# Designing a nanobody against a response regulatory domain

The target is a response regulatory domain-containing protein from Cytophagales.

Target sequence: MADTKTILIAEDSSVILNLTKKILELQNYKIVTAKNGREVLNQVEKQKIDAILMDLNIPIKNGMDCTREIRNHENKEIAGVPIIAVTGNANNYTMEEFKEAGINAYLPKPLDFDMLVQTVKQYVS

Starting nanobody, numbered sequentially along the chain: QVQLVESGGGLVQAGGSLRLSCTASGRTNSLVIFAWFRQAPGKERDRVSAITGMFSPKWYHDSVKGRFTISRDNAKNTVYLQMNSLKPEDTAVYYCAALESDDTVIRPKYDYWGQGTQVTVSS

Predicted structure:
Amino acid sequence: MADTKTILIAEDSSVILNLTKKILELQNYKIVTAKNGREVLNQVEKQKIDAILMDLNIPIKNGMDCTREIRNHENKEIAGVPIIAVTGNANNYTMEEFKEAGINAYLPKPLDFDMLVQTVKQYVS
Amino acid sequence: QVQLVESGGGLVQAGGSLRLSCTASGRTNSLVIFAWFRQAPGKERDRVSAITGMFSPKWYHDSVKGRFTISRDNAKNTVYLQMNSLKPEDTAVYYCAALESDDTVIRPKYDYWGQGTQVTVSS
């Protein structure tokens, strides 16, 4: 019996969020969604999240700040959750900035779904 | 505004190796994925491998996993495809392609393409 892995998708565009959800559901993941940074933080408290697709440009609390807050969480399972950054503005970030925040991997927009599937599988194994 | 130039193609015997290079010039700072495609005579153009501009991940088509390795040298704006254990079925024109960052587009479409380099694997 294989454990179903739960992926949190943090994305404020309903079109991108729904498409990403459908692609990952075809891979037999359970999908949890968030449209802003507060919802991300609520979801990681509510249930075990095996990986986060974190759009860095979400409202209320942006994805970089959410990542930093998660990494400072007292629960080590929450603090250590794999976080895959998603951004349409790759030029705004350096590798050093991603590493300092605690980002594990990066996928640019527009999302390449083959790379998305392969990357998520790598981190939830 | 972006030019991609491939090199390193040629004729090689089965079991041999080749290393392809793709150098990007122009306004390259918005390029976020590089990919290698190949097209054999009478076949559709297929993606062989892809790499992001900042981190792994990398992507490989199942037909080349374990034999081909994609890599990037950011200082040189160059992407490489190391092709080992080559087979006659790998014979194709290989194209470098690059995708520009765009947060308004849902599905990727490669924006820039090289002219292609021929790889021929003889038995």

Every structure and binding outcome here is a prediction, with no measured affinity behind it.

## CDR2 and its neighboring loops

What happens with Ile51→Leu + Phe55→Trp, when the binder's Ile51 grazes target Met115 and its Phe55 rests on target Met95, Phe98 and Ala105? Computed binding holds about level, and the starting sequence remains the working design. Leu51 is just as peripheral, while Trp55 keeps Met95 and Phe98 but leaves Ala105. This hydrophobic patch seems to tolerate a larger aromatic side chain.

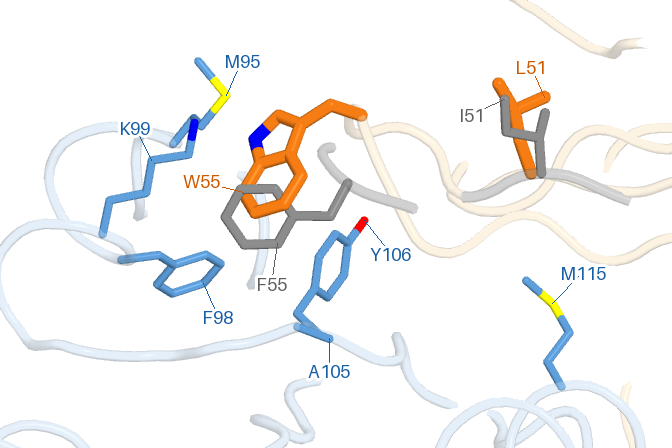
Phe55→Trp + Ile51→Leu, with old side chains gray, new ones orange, and target residues including Met95, Phe98 and Met115 blue. Each close-up shows one of several predicted models, with close polar atoms joined by dashes; the discussion ignores those that don't recur across predictions.

The binder's Pro57 lies against target Leu107 and Thr119, and its Asp103 against target Gly88, so what does Pro57→Thr + Asp103→Pro do? Computed binding goes up, and both edits enter the working design. Thr57 hydrogen-bonds to the backbone of target Tyr106 and touches Met115, while Pro103 only skims the target. Threonine's hydroxyl can engage a strand backbone as proline cannot, a plausible reason, although the edits are not tested separately.

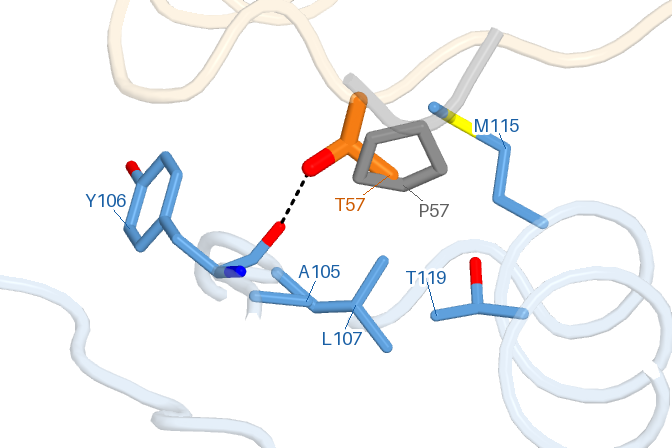
Pro57→Thr beside target Tyr106, Leu107, Met115 and Thr119.

How about Asn29→Leu + Tyr110→Arg, where Asn29 has a backbone hydrogen bond with target Asn91 and Tyr110 brushes target Asp112? Computed binding goes down. That bond disappears, and Arg110 finds no lasting partner. The binder's CDR3 also loses hydrogen bonds to target Gly88 and Lys109, so the cost may extend beyond the edited positions.

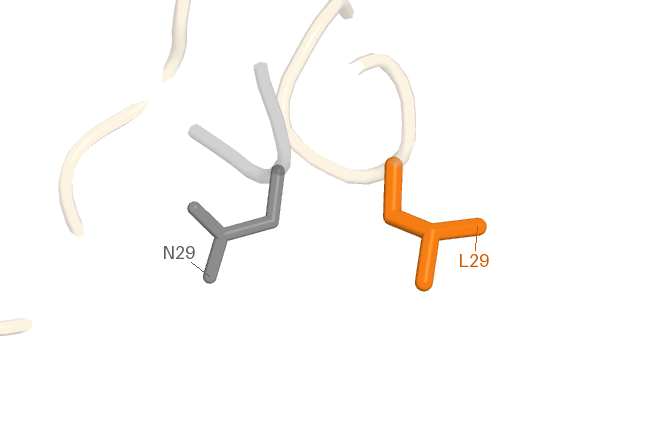
Asn29→Leu, with no target residue near enough to draw.

What follows from Val32→Thr + Asp102→Gln, given that Val32 touches target Pro108 and Asp102 bonds backbone to backbone with target Lys109? The pair sends computed binding down. Thr32 retains its contact, but Gln102 lies against target Pro110 without the hydrogen bond. Because that bond uses main-chain atoms, its loss suggests a shifted loop.

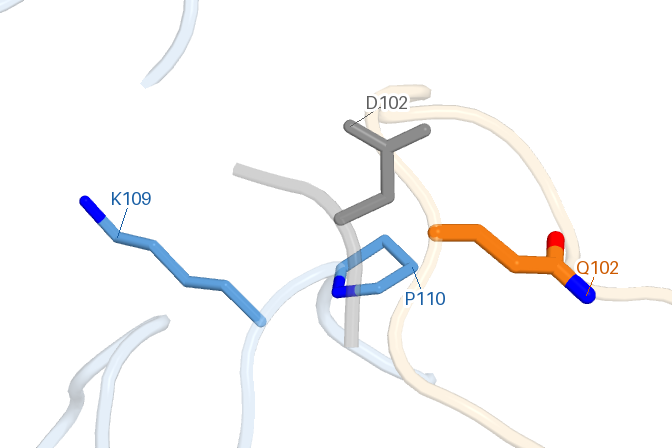
Asp102→Gln near target Lys109 and Pro110.

With the binder's Thr52 against target Tyr106 and Pro108, and its Thr57 bonded to the Tyr106 backbone, what would you expect of Thr52→Pro + Thr57→Val? Computed binding goes down sharply. Pro52 now meets target Met115, and Val57 meets target Thr119 with no bond to the strand. Valine has threonine's shape without its hydroxyl, which may explain the loss, though proline could also distort the loop.

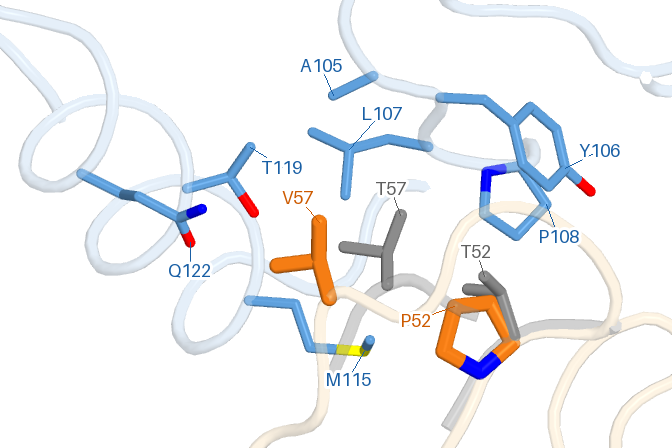
Thr57→Val + Thr52→Pro among target Tyr106, Pro108, Met115 and Thr119.

Where does Met54→Phe + Leu99→Trp lead, when Met54 contacts target Thr94, Met95, Phe98 and Tyr106, and Leu99 contacts target Pro110? Up goes computed binding, and the working design takes both edits. Phe54 keeps methionine's partners and adds target Tyr93, while Trp99 stays on Pro110. Broad rings probably suit these aromatic and proline surfaces well enough to offset hydrogen bonds lost to target Asn91 and Gly88, but neither edit can take sole credit.

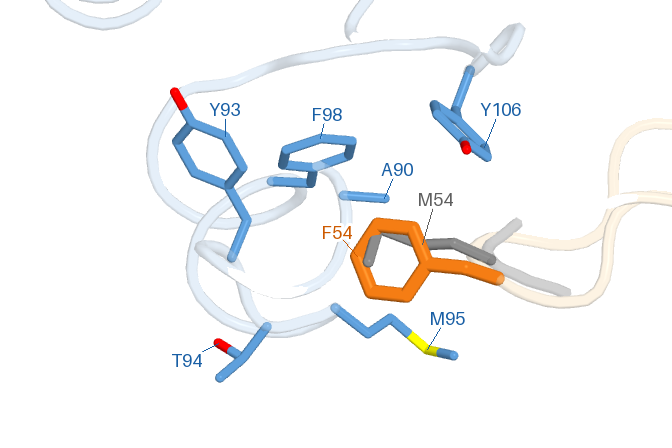
Met54→Phe with target Tyr93, Thr94, Met95, Phe98 and Tyr106.

## Around target Asp112 and Met115

The binder's Ala50 lightly touches target Met115, and the binder's own Pro108 sits against target Leu111 and Asp112, so how does Ala50→Trp + Pro108→Lys fare? Computed binding goes down steeply. The nanobody can no longer be placed reliably, leaving no contacts to interpret. Crowding by tryptophan and the loss of proline's rigidity are both possible causes.

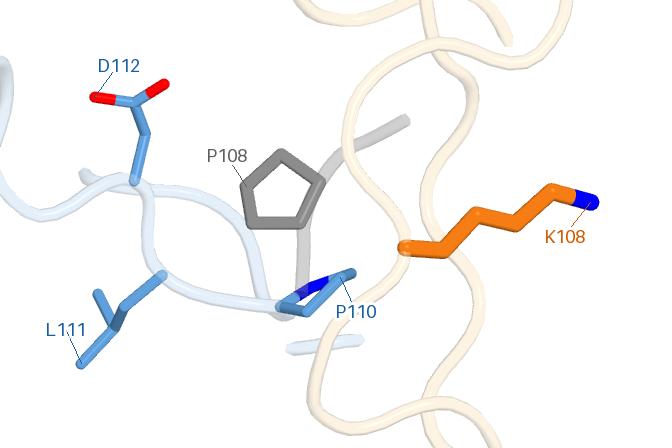
The binder's Pro108→Lys beside target Pro110, Leu111 and Asp112.

## The target's aromatic patch, strand and adjoining helix

What comes of Phe54→Val + Lys58→His, with Phe54 spanning the target patch from Tyr93 to Tyr106 and Lys58 just reaching target Met115 and Gln118? Computed binding goes far down. His58 remains marginal, and Val54 holds only target Phe98 and Tyr106. Valine is probably too short to cover the patch.

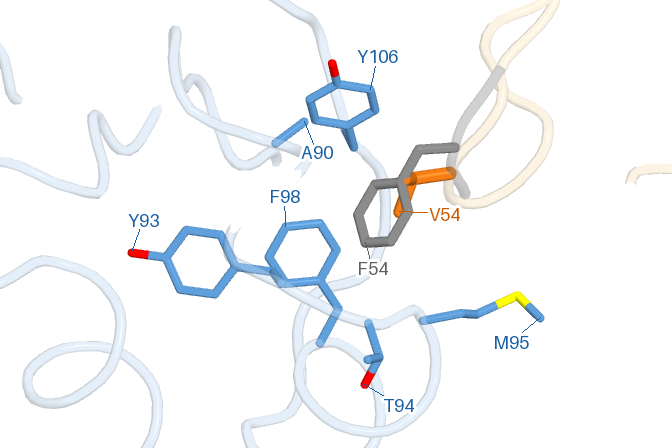
Phe54→Val facing target Tyr93, Thr94, Met95, Phe98 and Tyr106.

And Val32→Phe + Trp59→Thr, where Val32 sits on target Pro108 and Trp59 lies along target Asp114, Met115 and Gln118? This trial takes computed binding down a long way. Phe32 leaves Pro108 and merely grazes target Tyr106, while Thr59 loses Asp114. The likely reading is too much bulk at one position and too little at the other, in unknown proportions.

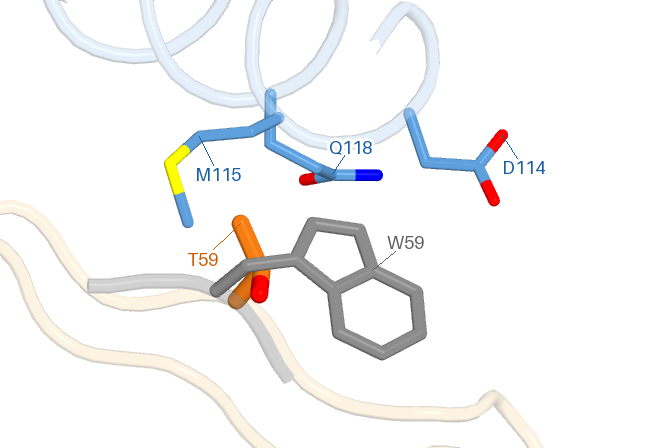
Trp59→Thr against target Asp114, Met115 and Gln118.

Given Thr52's contacts with target Tyr106 and Pro108, and Phe54's across the aromatic patch, which way does Thr52→Ile + Phe54→Leu move things? Computed binding goes down markedly. Ile52 adds target Leu107 and Met115, yet Leu54 retains only target Phe98, and the binder's Thr57 and Tyr60 lose their hydrogen bonds to target Tyr106 and Gln118. Extra hydrophobic contact apparently does not repay those losses.

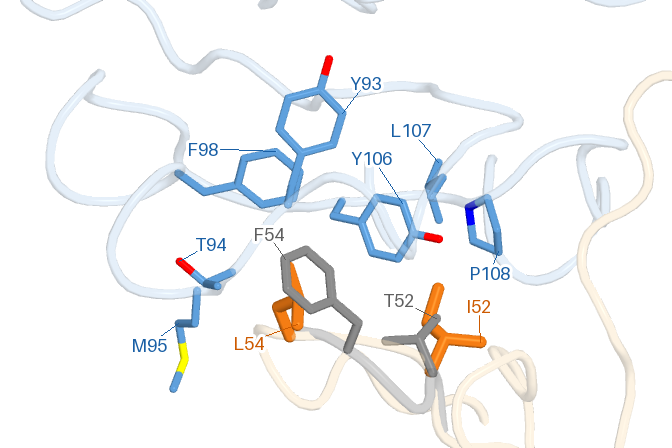
Phe54→Leu + Thr52→Ile with target Tyr93, Phe98, Tyr106 and Pro108.

Phe55 now nestles among target Met95, Phe98, Lys99, Ile103, Ala105 and Tyr106, and Trp59 covers the helix at target Met115, so what does Phe55→Met + Trp59→Leu bring? Computed binding goes down heavily. Met55 gives up only Lys99, and Leu59 keeps tryptophan's partners, so the contacts explain little. Perhaps flat rings fill these surfaces more fully than smaller, flexible chains.

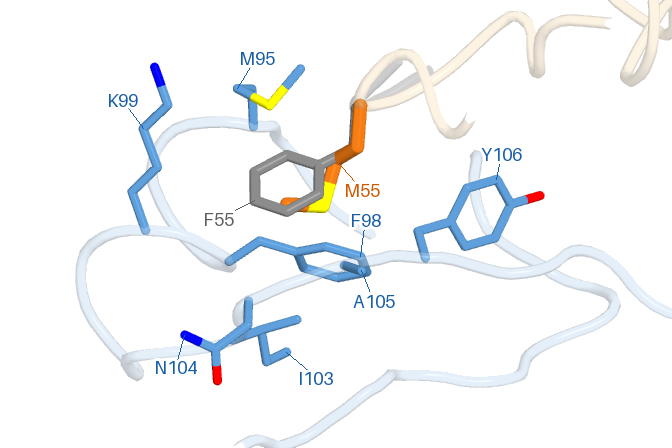
Phe55→Met among target Met95, Phe98, Lys99, Ile103 and Tyr106.

What if Thr52→Gln + Phe54→Thr replaces the residues lying on the target's Tyr106–Pro108 strand and its aromatic patch? Down goes computed binding, by a wide margin. Gln52 makes a hydrogen bond to the Tyr106 backbone, but Thr54 reaches only target Met95 and Tyr106. A small polar side chain seems a poor substitute for the ring, even with a new bond nearby.

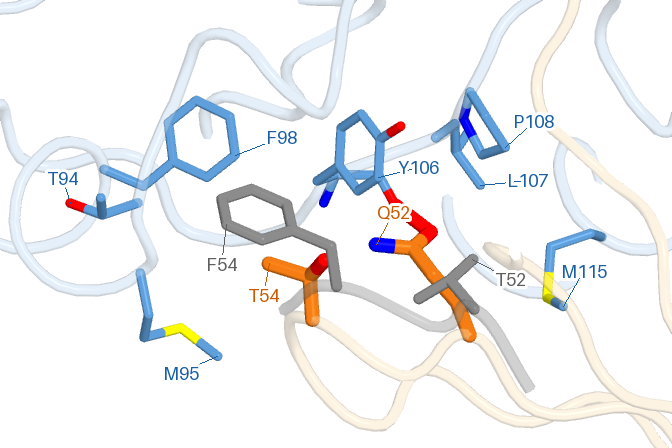
Phe54→Thr + Thr52→Gln near target Met95, Phe98, Tyr106 and Pro108.

How does Phe55→Leu + Pro108→Arg turn out, with Phe55 in the hollow by target Phe98 and the binder's Pro108 on target Leu111 and Asp112? Computed binding goes down. Leu55 loses target Met95 and Tyr106, and Arg108 makes no persistent contact despite the acidic Asp112. Reduced packing at both positions is the likely cost, and opposite charges do not guarantee a salt bridge.

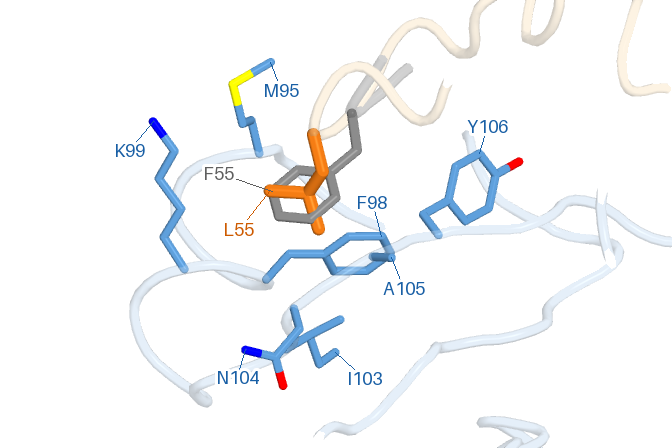
Phe55→Leu with target Met95, Phe98, Ala105 and Tyr106.

Thr57 bonds to target Tyr106 and touches Met115 and Thr119, while the binder's Pro108 adjoins target Leu111 and Asp112, so what of Thr57→Tyr + Pro108→Asn? These edits drive computed binding far down. Tyr57 contacts target Ala105 and Thr119 without the backbone bond, and Asn108 makes only glancing contact. Tyrosine has a hydroxyl too, but presumably carries it too far out.

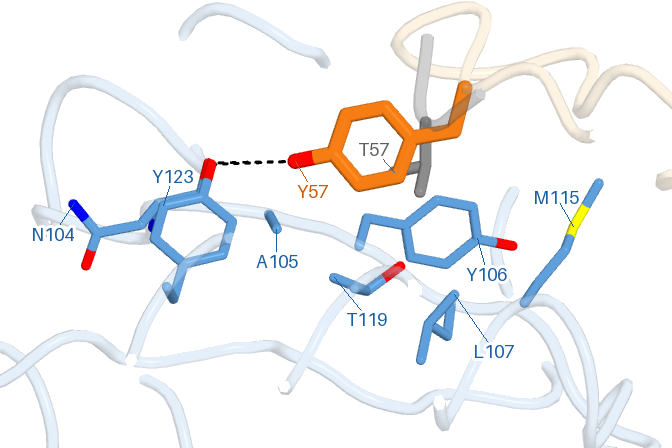
Thr57→Tyr beside target Ala105, Tyr106, Met115 and Thr119.

What about Thr57→Phe + Val105→Ile, changing that same strand-bonded threonine and a valine resting on target Pro110? Computed binding goes down drastically. No dependable arrangement of the complex emerges, so contacts cannot supply a reason. Still, phenylalanine lacks a hydroxyl, which fits the idea that position 57 needs a short hydrogen-bonding side chain.

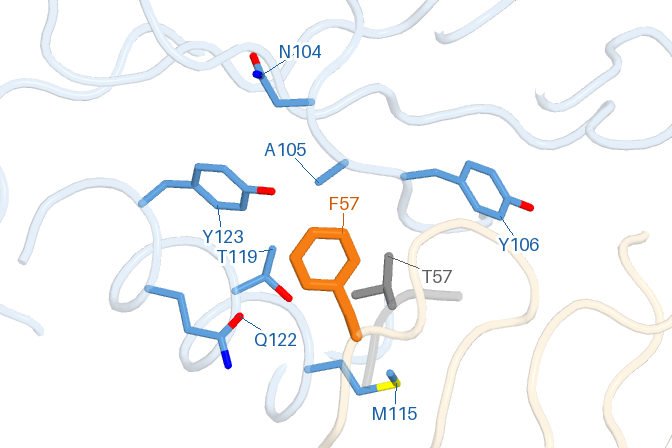
Thr57→Phe with target Tyr106, Met115, Thr119 and Tyr123.

With Phe55 beside target Phe98 and Trp59 across target Asp114, Met115 and Gln118, what does Phe55→Leu + Trp59→Asn yield? Computed binding goes down sharply. Leu55 loses target Tyr106, Asn59 keeps only Met115, and the binder's Arg47 loses its salt bridge to Asp114. The fall is larger than when Leu55 accompanies Arg108, suggesting that Trp59 matters in its own right.

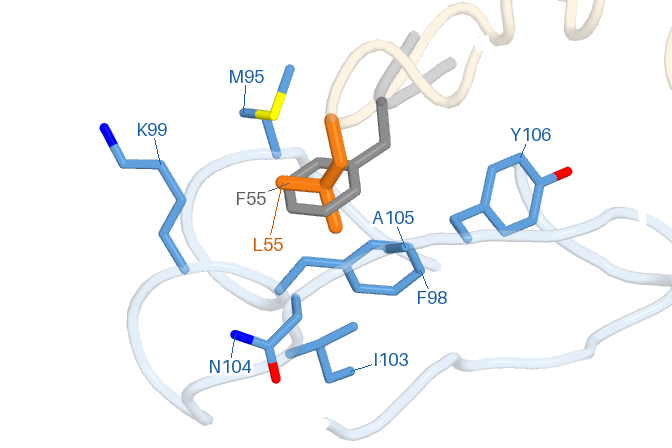
Phe55→Leu amid target Met95, Phe98, Lys99, Ile103 and Tyr106.

## CDR1 and CDR3 at the target's prolines

The binder's Ile33 touches target Pro108 and Met115, and its Val105 touches target Pro110, so where does Ile33→Val + Val105→Ser take us? Computed binding goes up, and both edits join the working design. Val33 keeps only Pro108, and Ser105 scarcely meets Pro110, but the binder's Ala50 gains contact with Met115 and its Trp99 with target Pro108. Smaller side chains may let their neighbors settle closer.

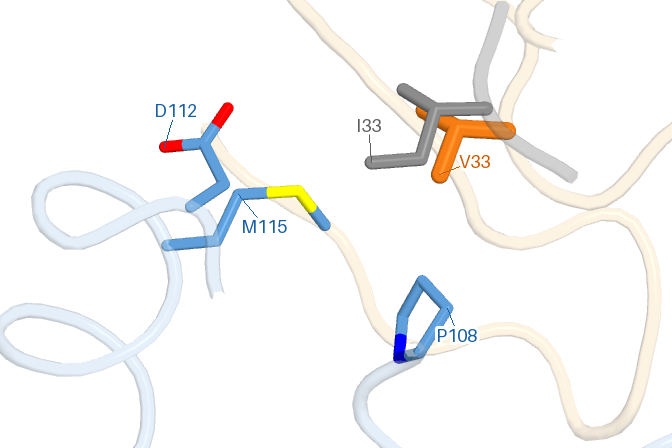
Ile33→Val near target Pro108, Asp112 and Met115.

What is the effect of Val32→Leu + Tyr110→Lys, with Val32 on target Pro108 and Tyr110 at the edge of target Asp112? Computed binding goes down greatly. Leu32 still touches Pro108, Lys110 has no stable partner, and the contacts just gained by Ala50 and Trp99 vanish. The longer leucine may hold the surfaces apart, although losing tyrosine could also contribute.

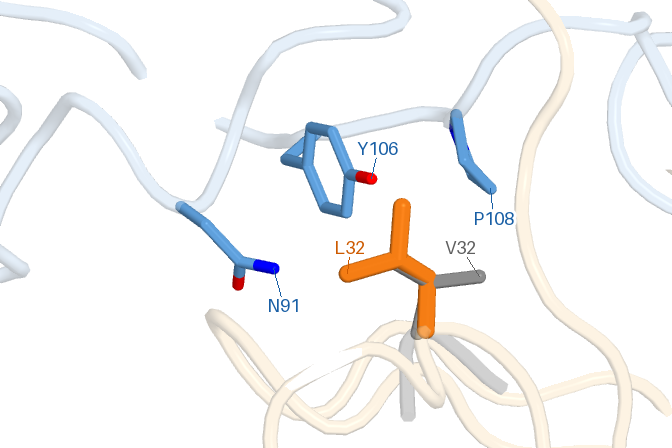
Val32→Leu beside target Asn91, Tyr106 and Pro108.

## The interface as a whole

The best design carries Pro57→Thr + Asp103→Pro, Met54→Phe + Leu99→Trp, and Ile33→Val + Val105→Ser. Its computed binding is far above the start's, and its interface is predicted with confidence.

Final sequence: QVQLVESGGGLVQAGGSLRLSCTASGRTNSLVVFAWFRQAPGKERDRVSAITGFFSTKWYHDSVKGRFTISRDNAKNTVYLQMNSLKPEDTAVYYCAAWESDPTSIRPKYDYWGQGTQVTVSS

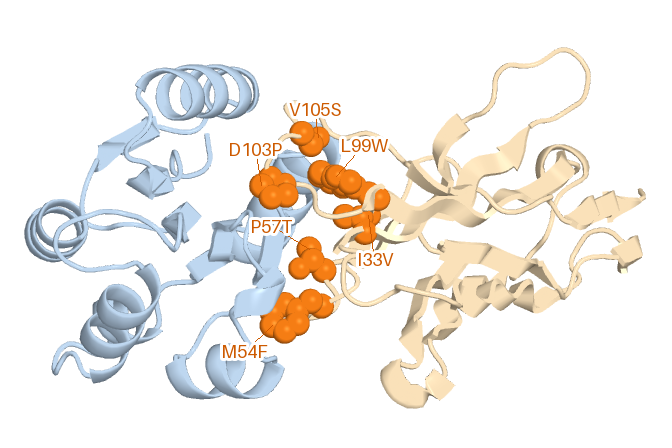
The final complex, with the target pale blue, the binder pale orange and side chains that differ from the start as orange spheres.

So what does this target want? Because edits come in pairs, preferences at single positions are inferences. The predictions favor aromatic rings at binder positions 54 and 55, covering the patch around target Met95, Phe98 and Tyr106. They favor threonine at 52 and 57, with Thr57 bonded to the Tyr106 backbone, and a broad Trp59 along the helix bearing target Met115. Nearby, the binder's Arg47 pairs with target Asp112 and Asp114, and its Tyr60 makes a backbone hydrogen bond with target Gln118, though neither position is varied.

Around the target's prolines, the predictions favor compact valines at binder positions 32 and 33, tryptophan at 99 and the binder's own Pro108. They disfavor pairs of edits that remove the rings at 54, 55 or 59, replace either threonine, add bulk at 32 or 50, or put a positive charge at binder position 108 or 110.